Substitutions in a Minibinder Against a Streptomyces DNA Ligase

The target is an ATP-dependent DNA ligase from Streptomyces, or possibly one domain of it.

Target sequence: MKVRARTTAEAVIGAVTGARTSPSTLLLGRADASGRLRLIARTTPLPTAARRDLGTRVRPCDADHPWRGRRFSAGWGSRGELEFAPVHPDVVVEFLADTTVDDGRYRHPVRFLRVREDLTADQLPLLGA

Starting binder sequence: SEQEEDDRDIIEIYEEIMEEFLRELRKARGKGQEKYRREILSSIKELLGYIRNDIKEKEEEAQ

Predicted starting complex, target first:
């Protein structure tokens, strides 16, 4: 039987897809060495309980958000641009990934695990430090 | 190869998430849960989109 390598990691929620009161997926970010928030992952579709919980936690951020006006692809193999709603990047989450990171970004969608109420965004290691 | 192992891992992750959605759907049978059931079905549809895109990418790489 082959043991699969899966890791957990932490990131902030930078944006959501779907309704902000019940997000369908999360766009996850980490600050780089210059302090810029970089998109590192997108989650798989969230379980319904997580959508409702996260909808109570994220706060809309239409001004001064580092991703405002940015264009991200809709996903792997998709040719559309992803529609997303920026949120204040102050909610830290833990996610499960299959370990493949390509140019600072997880190649495949990641799985949301839980909010990390014990962490703040400035406690996360910088990307590429 | 590392790419082949990576592809197997993501498919199994999708399977696990689908199993969770199916369990949620099975539990959402009560009166007044139709909106909840529709949300689960919408999430399943989005996950199938991820799976379909992965299959298409693999077919293109094999050509």
């Amino acid at each position: 039987m082959k043991v699969r390598a899966r890791t957990t990691a932490e990131a902030v929620i930078g944006a959501v897809t779907g309704a902000r009161t019940s997000p369908s997926t999360l766009l996850l970010g980490r600050a780089d060495a210059s302090g810029r928030l970089r998109l590192i992952a997108r989650t798989t579709p969230l379980p319904t309980a997580a959508r409702r919980d996260l909808g109570t936690r994220v706060r809309p951020c239409d001004a001064d958000h580092p991703w405002r006006g940015r264009r991200f692809s809709a996903g792997w193999g998709s040719r559309g641009e992803l529609e997303f709603a920026p949120v204040h990047p102050d909610v830290v989450v833990e996610f499960l990934a299959d370990t493949t990171v390509d140019d600072g970004r997880y190649r495949h969608p990641v799985r949301f695990l839980r909010v990390r109420e014990d962490l703040t965004a400035d406690q996360l290691p910088l990307l590429g430090a | 190869s590392e790419q082949e192992e990576d592809d197997r891992d993501i498919i199994e992750i999708y399977e696990e998430i689908m199993e969770e959605f199916l369990r949620e759907l099975r539990k959402a049978r009560g009166k007044g849960q139709e909106k909840y059931r529709r949300e689960i079905l919408s999430s399943i549809k989005e996950l199938l989109g991820y799976i379909r895109n992965d299959i298409k990418e693999k077919e293109e790489e094999a050509q």

Every structure and binding outcome here is computed, and none comes from measurement.

The first step makes the substitution Asp9Ala in the starting binder, our initial working design. Asp9, in the first helix, forms a salt bridge with target Arg4. The variant is flagged as probably indistinguishable in predicted binding and is set aside. Alanine rests against target Ala5 and Arg6, while binder Glu12 gains a bridge to that arginine, which may offset the lost one.

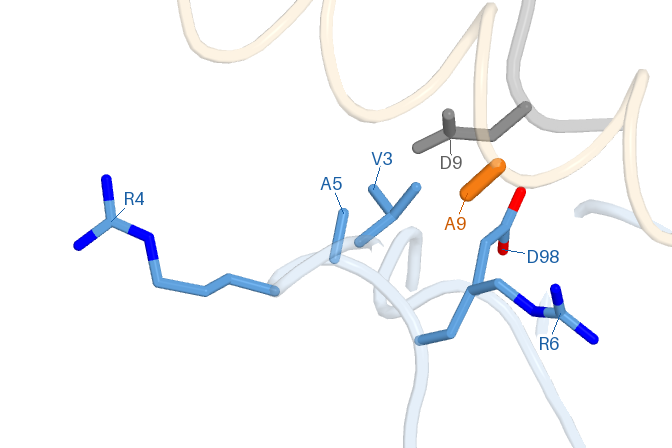
Asp9Ala near target Arg4, Ala5 and Arg6, with the old side chain gray, the new one orange and target residues blue. Throughout, dashed lines are the polar contacts of just the one model drawn; the text follows the consensus of the predictions, so the two can differ.

Asp6Arg replaces a side chain that hydrogen bonds to target Thr100. The computed verdict is inconsequential, and the working design stays. Arginine only grazes target Asp98, Thr99 and Thr100, suggesting that the hydrogen bond contributes little.

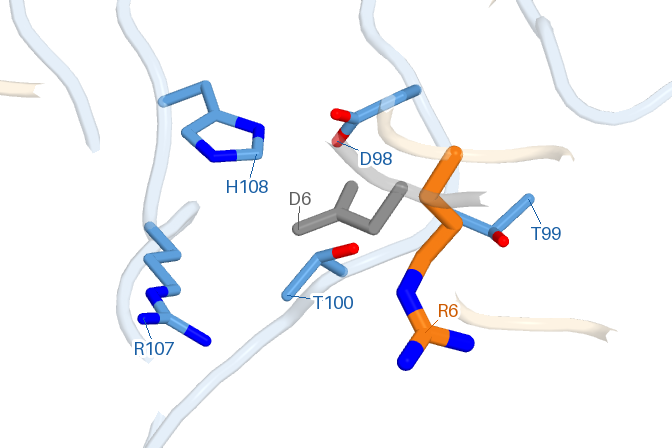
Asp6Arg beside target Asp98, Thr99 and Thr100.

Tyr14Arg exchanges a ring lying against target Thr44 for a flexible, charged chain. One would expect this variant to bind more weakly than the working design. It cannot be placed reliably on the target, so its contacts are unknown, but arginine probably packs less well than the ring.

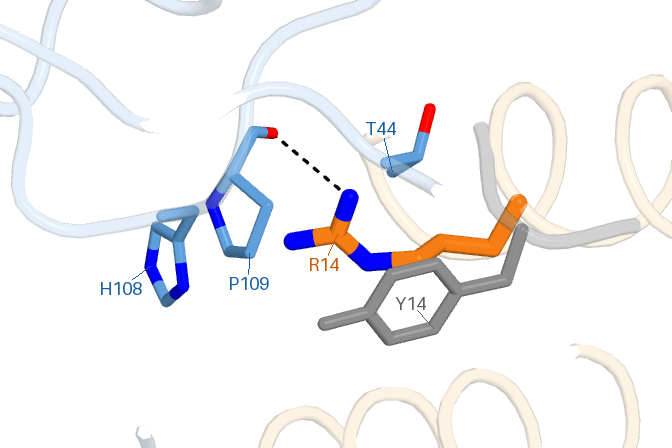
Tyr14Arg with target Thr44, His108 and Pro109.

Ile10Ser+Tyr14Leu alters the residues touching target His108 and Thr44, respectively. The prediction is an impaired binder, with no dependable binding geometry. Both substitutions reduce the surface available for packing, and either could be responsible.

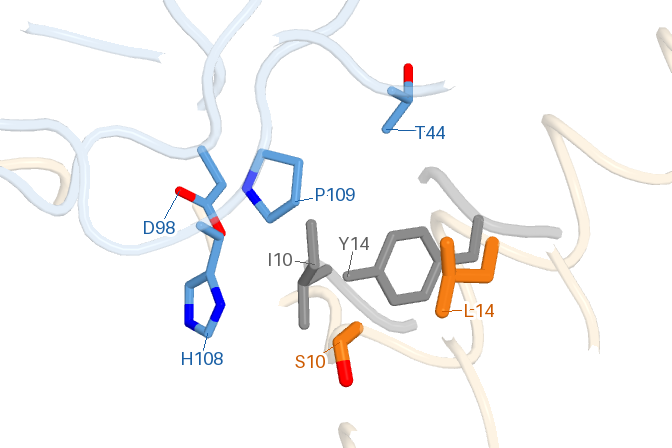
Ile10Ser+Tyr14Leu laid onto the earlier design's pose, near target Thr44 and His108.

Glu16Trp removes a carboxylate that bridges target Arg6 and Arg111. The change is modelled as destabilizing for binding, and the binder's placement becomes uncertain. Tryptophan can stack on arginine, but that probably cannot replace the attraction between opposite charges.

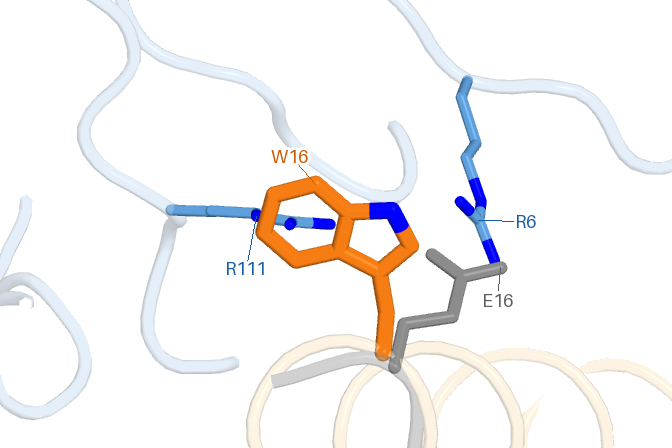
Glu16Trp superimposed on the earlier design's pose, beside target Arg6 and Arg111.

In the second helix, Ile40Leu+Leu47Pro changes one residue that brushes target Thr48 and another that sits on target Pro45. The pair is flagged as probably looser in predicted binding. No convincing complex emerges. Proline, which lacks the backbone hydrogen a helix needs, is the likelier cause, although it is not tested alone.

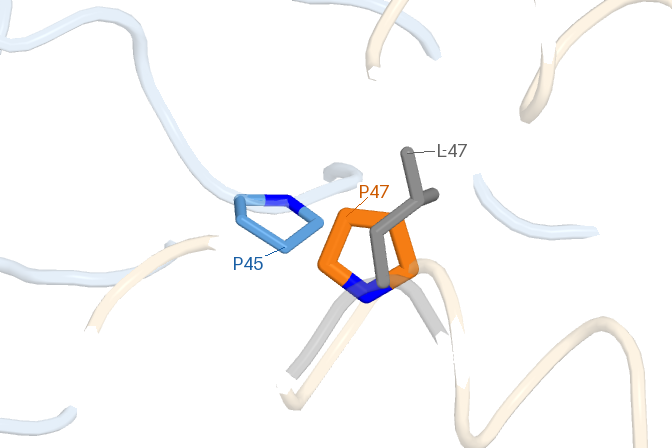
Leu47Pro laid onto the earlier design's pose, next to target Pro45.

Tyr50Met replaces a ring that contacts target Arg42, Thr44, Pro45 and Pro109 and hydrogen bonds to Arg42 and the Thr43 backbone. The computed verdict is strongly beneficial, and this becomes the working design. Methionine keeps those packing partners and adds target Gly77, while binder Asp9 and Glu12 gain contacts around target Ala5 and Arg6. A flexible, nonpolar chain may let both helices settle better, outweighing the lost hydrogen bonds.

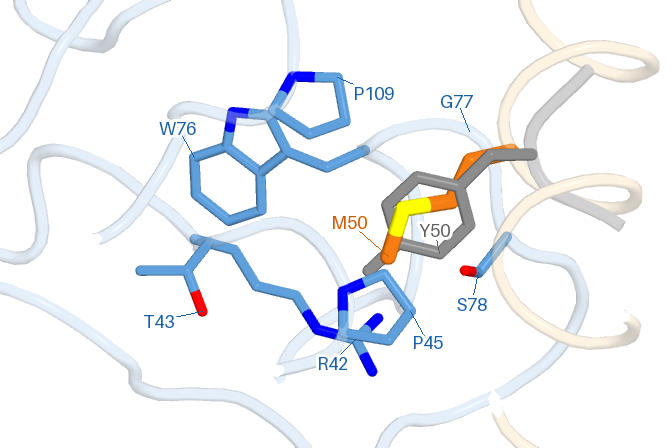
Tyr50Met among target Arg42, Pro45, Gly77 and Pro109.

The next step is Glu46Tyr+Leu47Lys. Glu46 pairs with target Arg42 and touches Pro45, while Leu47 covers target Thr44 and Pro45. One would expect much weaker binding than in the working design. The variant finds no reliable position. Losing a salt bridge and burying a charge are both plausible penalties.

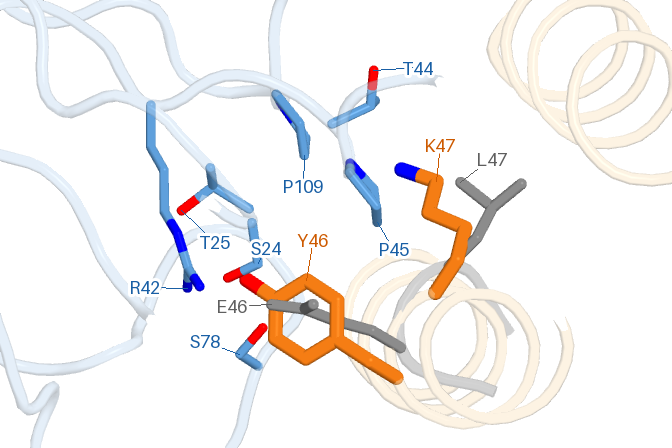
Glu46Tyr+Leu47Lys overlaid on the earlier design's pose, with target Arg42, Thr44 and Pro45.

Ile17Ala+Asp54Phe replaces an isoleucine resting on target Pro47 and an aspartate hydrogen bonded to target His108. The prediction is an improved binder, and both substitutions are carried forward. Ala17 lightly touches target Thr44 and Arg111, and Phe54 lies against His108. Aromatic packing, relief of crowding at position 17, or both may account for the gain.

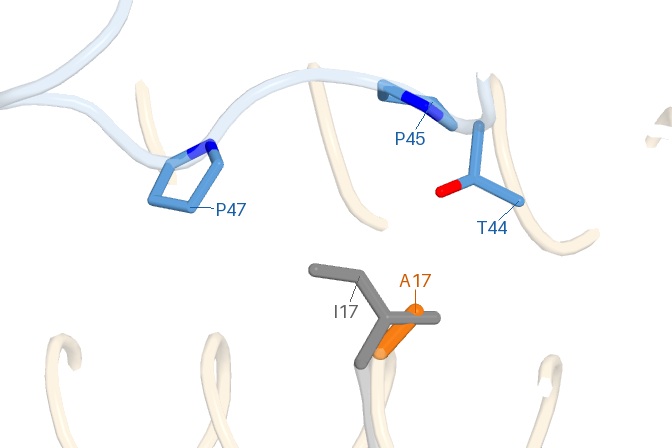
Ile17Ala near target Thr44, Pro45 and Pro47.

Phe54Asn takes that ring off target His108. The change is modelled as destabilizing for binding, so Phe54 stays. Asparagine scarcely reaches the histidine, which suggests that the ring is useful in itself, whatever Ala17 contributes.

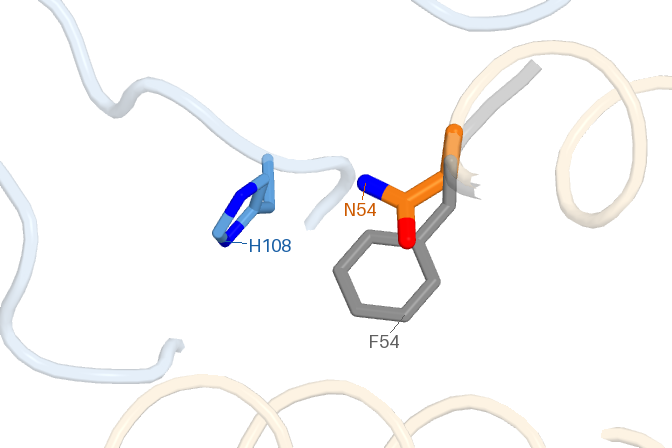
Phe54Asn beside target His108.

Tyr14Gln+Glu16Leu alters the ring on target Thr44 and Pro109 and the acid paired with target Arg6 and Arg111. Predicted binding is flagged as much looser. Gln14 holds no consistent contact, Leu16 only skims Arg111, and binder Asp9 and Ile13 lose contacts too. The first helix seems to loosen without these two anchors.

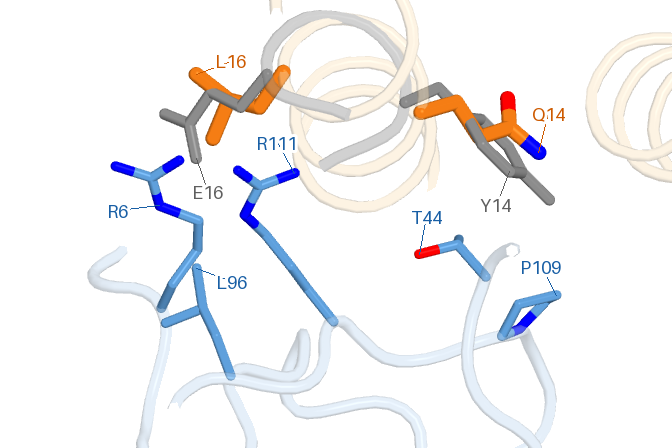
Tyr14Gln+Glu16Leu with target Arg6, Thr44, Pro109 and Arg111.

Ser43Val enlarges a residue at the edge of contact with target Pro45, Leu46 and Arg51. The computed verdict is severely detrimental. Valine also makes only glancing contact, while binder Glu46 gains polar partners and Asp9 and Ile13 lose some packing. A branched side chain may shift the binder or strain its helix, but the contacts do not explain so large a loss.

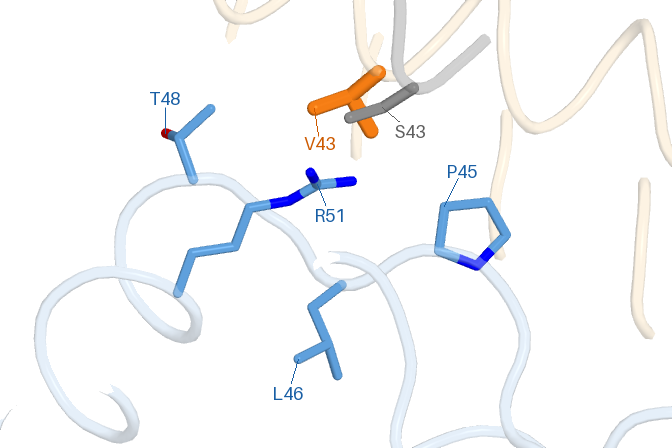
Ser43Val near target Pro45, Leu46, Thr48 and Arg51.

Phe21Leu+Asn53Asp changes a ring on target Pro45 and Leu46 and an amide that touches target Gly77 and hydrogen bonds to the Gly75 backbone. One would expect about equally tight binding, and neither substitution is kept. Both new residues make only faint contact, but binder Glu16 and Ala17 gain packing on target Arg111 and Thr44, perhaps in compensation.

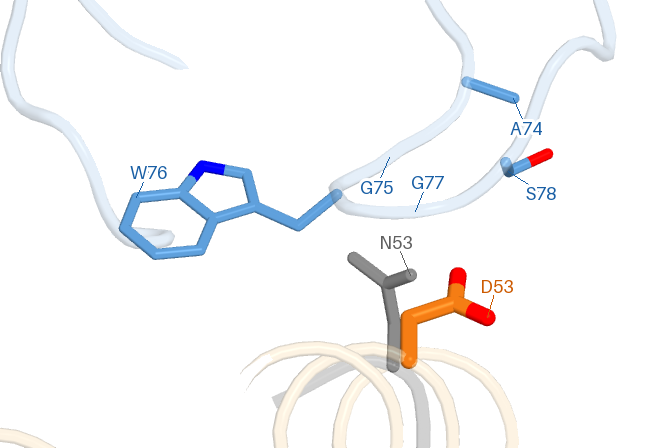
Asn53Asp beside target Gly75, Trp76, Gly77 and Ser78.

Ile10Thr puts a hydroxyl where isoleucine meets target His108. The prediction is an equivalent binder, and Ile10 remains. Threonine still lies against His108 and hydrogen bonds to it and to target Asp98. Packing lost at binder Asp9 and Ile13, with the cost of stripping water from a hydroxyl, may cancel the benefit.

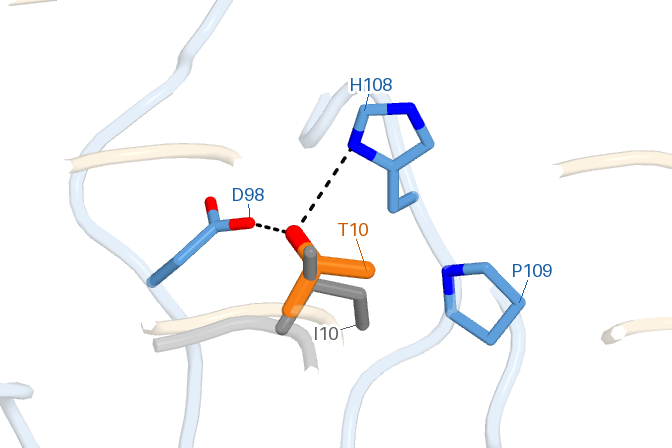
Ile10Thr with target Asp98 and His108.

Met50Glu puts a charge where methionine nestles among target Arg42, Thr44, Pro45, Gly77 and Pro109. The change is modelled as highly destabilizing for binding. Glutamate retains only Pro45, and binder Glu46 loses its bridge to Arg42. Despite the nearby arginine, this site appears to prefer a nonpolar occupant.

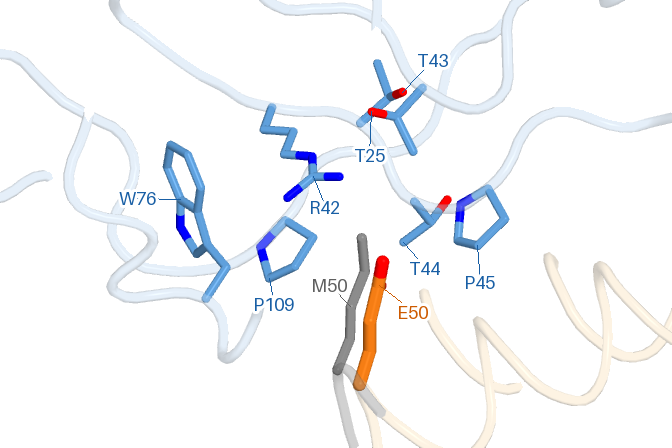
Met50Glu among target Arg42, Thr44, Pro45 and Pro109.

In Ala17Leu+Glu24Arg, the old alanine hardly meets target Thr44 and Arg111, whereas the glutamate lies on target Pro47 and Thr48 and hydrogen bonds to the latter's side chain and backbone. The pair is flagged as far looser in predicted binding, and no trustworthy pose results. Arginine cannot accept hydrogen bonds as glutamate does, and leucine may crowd position 17, but the two effects cannot be separated.

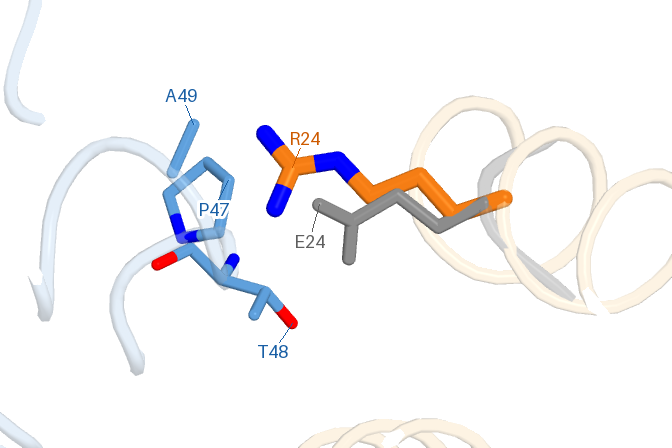
Glu24Arg laid onto the earlier design's pose, near target Pro47, Thr48 and Ala49.

Glu16Trp+Phe54Ser replaces the partner of target Arg6 and Arg111 together with the ring on target His108. The computed verdict is detrimental. Trp16 leans on Arg111 without a salt bridge, and Ser54 merely brushes target Gly77. Binder Asp6 and Asp9 find new salt bridges, apparently too little to compensate, in keeping with the earlier losses at positions 16 and 54.

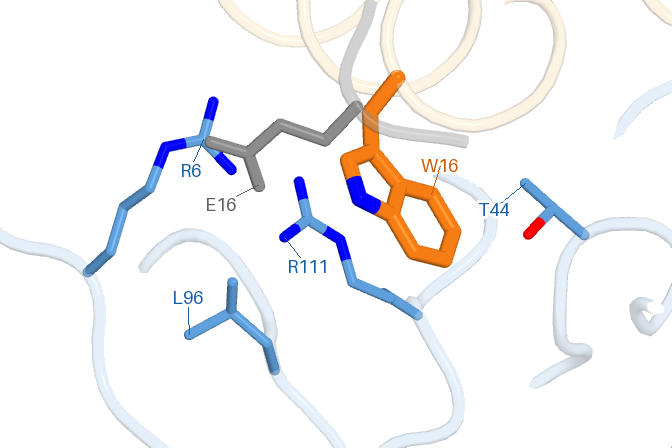
Glu16Trp with target Arg6, Leu96 and Arg111.

Asp6Arg+Asp9Ala revisits two substitutions. In the working design, Asp6 only grazes target Asp98 and Thr100, while Asp9 contacts target Ala5, Arg6 and Asp98. One would expect this variant to bind more tightly, and it is adopted. The new arginine rests on Thr100, Ala9 keeps the aspartate's neighbors, and binder Ile10 and Glu57 gain contacts with target Asp98 and His108, respectively. Less negative charge near Asp98 may help. Each substitution alone is neutral in the starting binder, so the gain may depend on their pairing or on the intervening changes.

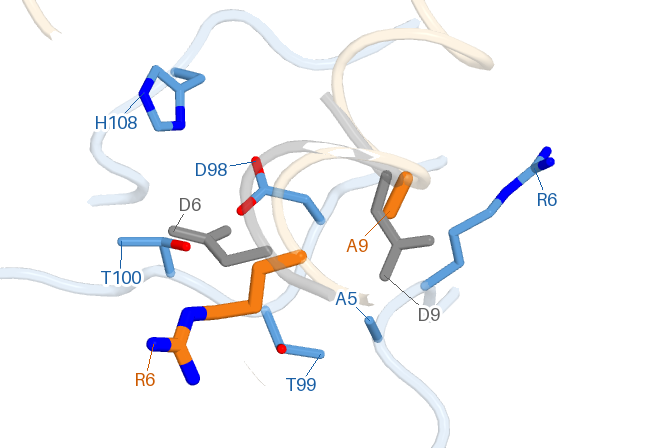
Asp6Arg+Asp9Ala near target Ala5, Arg6, Asp98 and Thr100.

Phe21Trp+Glu24Asp enlarges the ring on target Pro45, Leu46 and Pro47 and shortens the acid hydrogen bonded to target Thr48. The change is modelled as strongly destabilizing for binding. Tryptophan keeps the same partners, but Asp24 has no stable contact. Lost reach at position 24 is a likely cause, though the larger ring may share the blame.

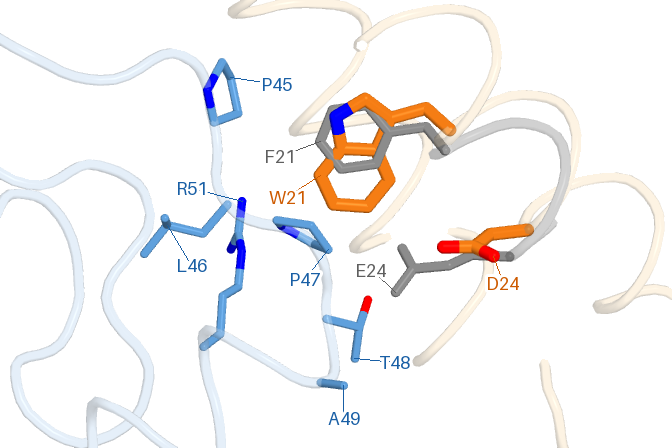
Phe21Trp+Glu24Asp along target Pro45, Leu46, Pro47 and Thr48.

The best design of the series carries Asp6Arg+Asp9Ala+Ile17Ala+Tyr50Met+Asp54Phe. It is predicted to bind far better than the start, with a confidently modelled interface.

Its sequence is: SEQEERDRAIIEIYEEAMEEFLRELRKARGKGQEKYRREILSSIKELLGMIRNFIKEKEEEAQ

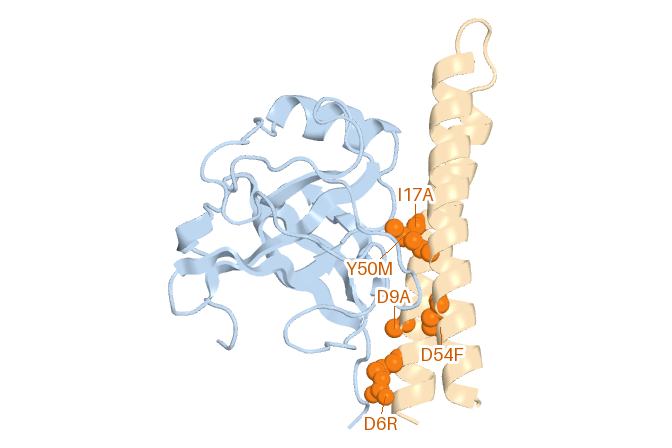
The whole final complex, with the target pale blue, the binder pale orange and side chains that differ from the start as orange spheres.

The predictions favor a binder that covers target Thr44 through Pro47, His108 and Pro109 with nonpolar and aromatic side chains. On the binder, this means methionine over tyrosine or glutamate at 50, phenylalanine at 54 and, on evidence partly from paired substitutions, tyrosine at 14 and leucine at 47. Ile10, Ile13 and Phe21 extend the packing, with some latitude at 10 and 21.

Around this core, the predictions favor well-placed glutamates on the binder: Glu16, flanked by Glu12 and Glu20, for target Arg6 and Arg111, Glu46 for target Arg42, and Glu24 for target Thr48. They also favor small residues at binder positions 17 and 43, and arginine at 6 with alanine at 9 in place of two acids near target Asp98. They disfavor charges in the core, proline within a helix, valine at 43, and trading the acid at 16 for nonpolar bulk.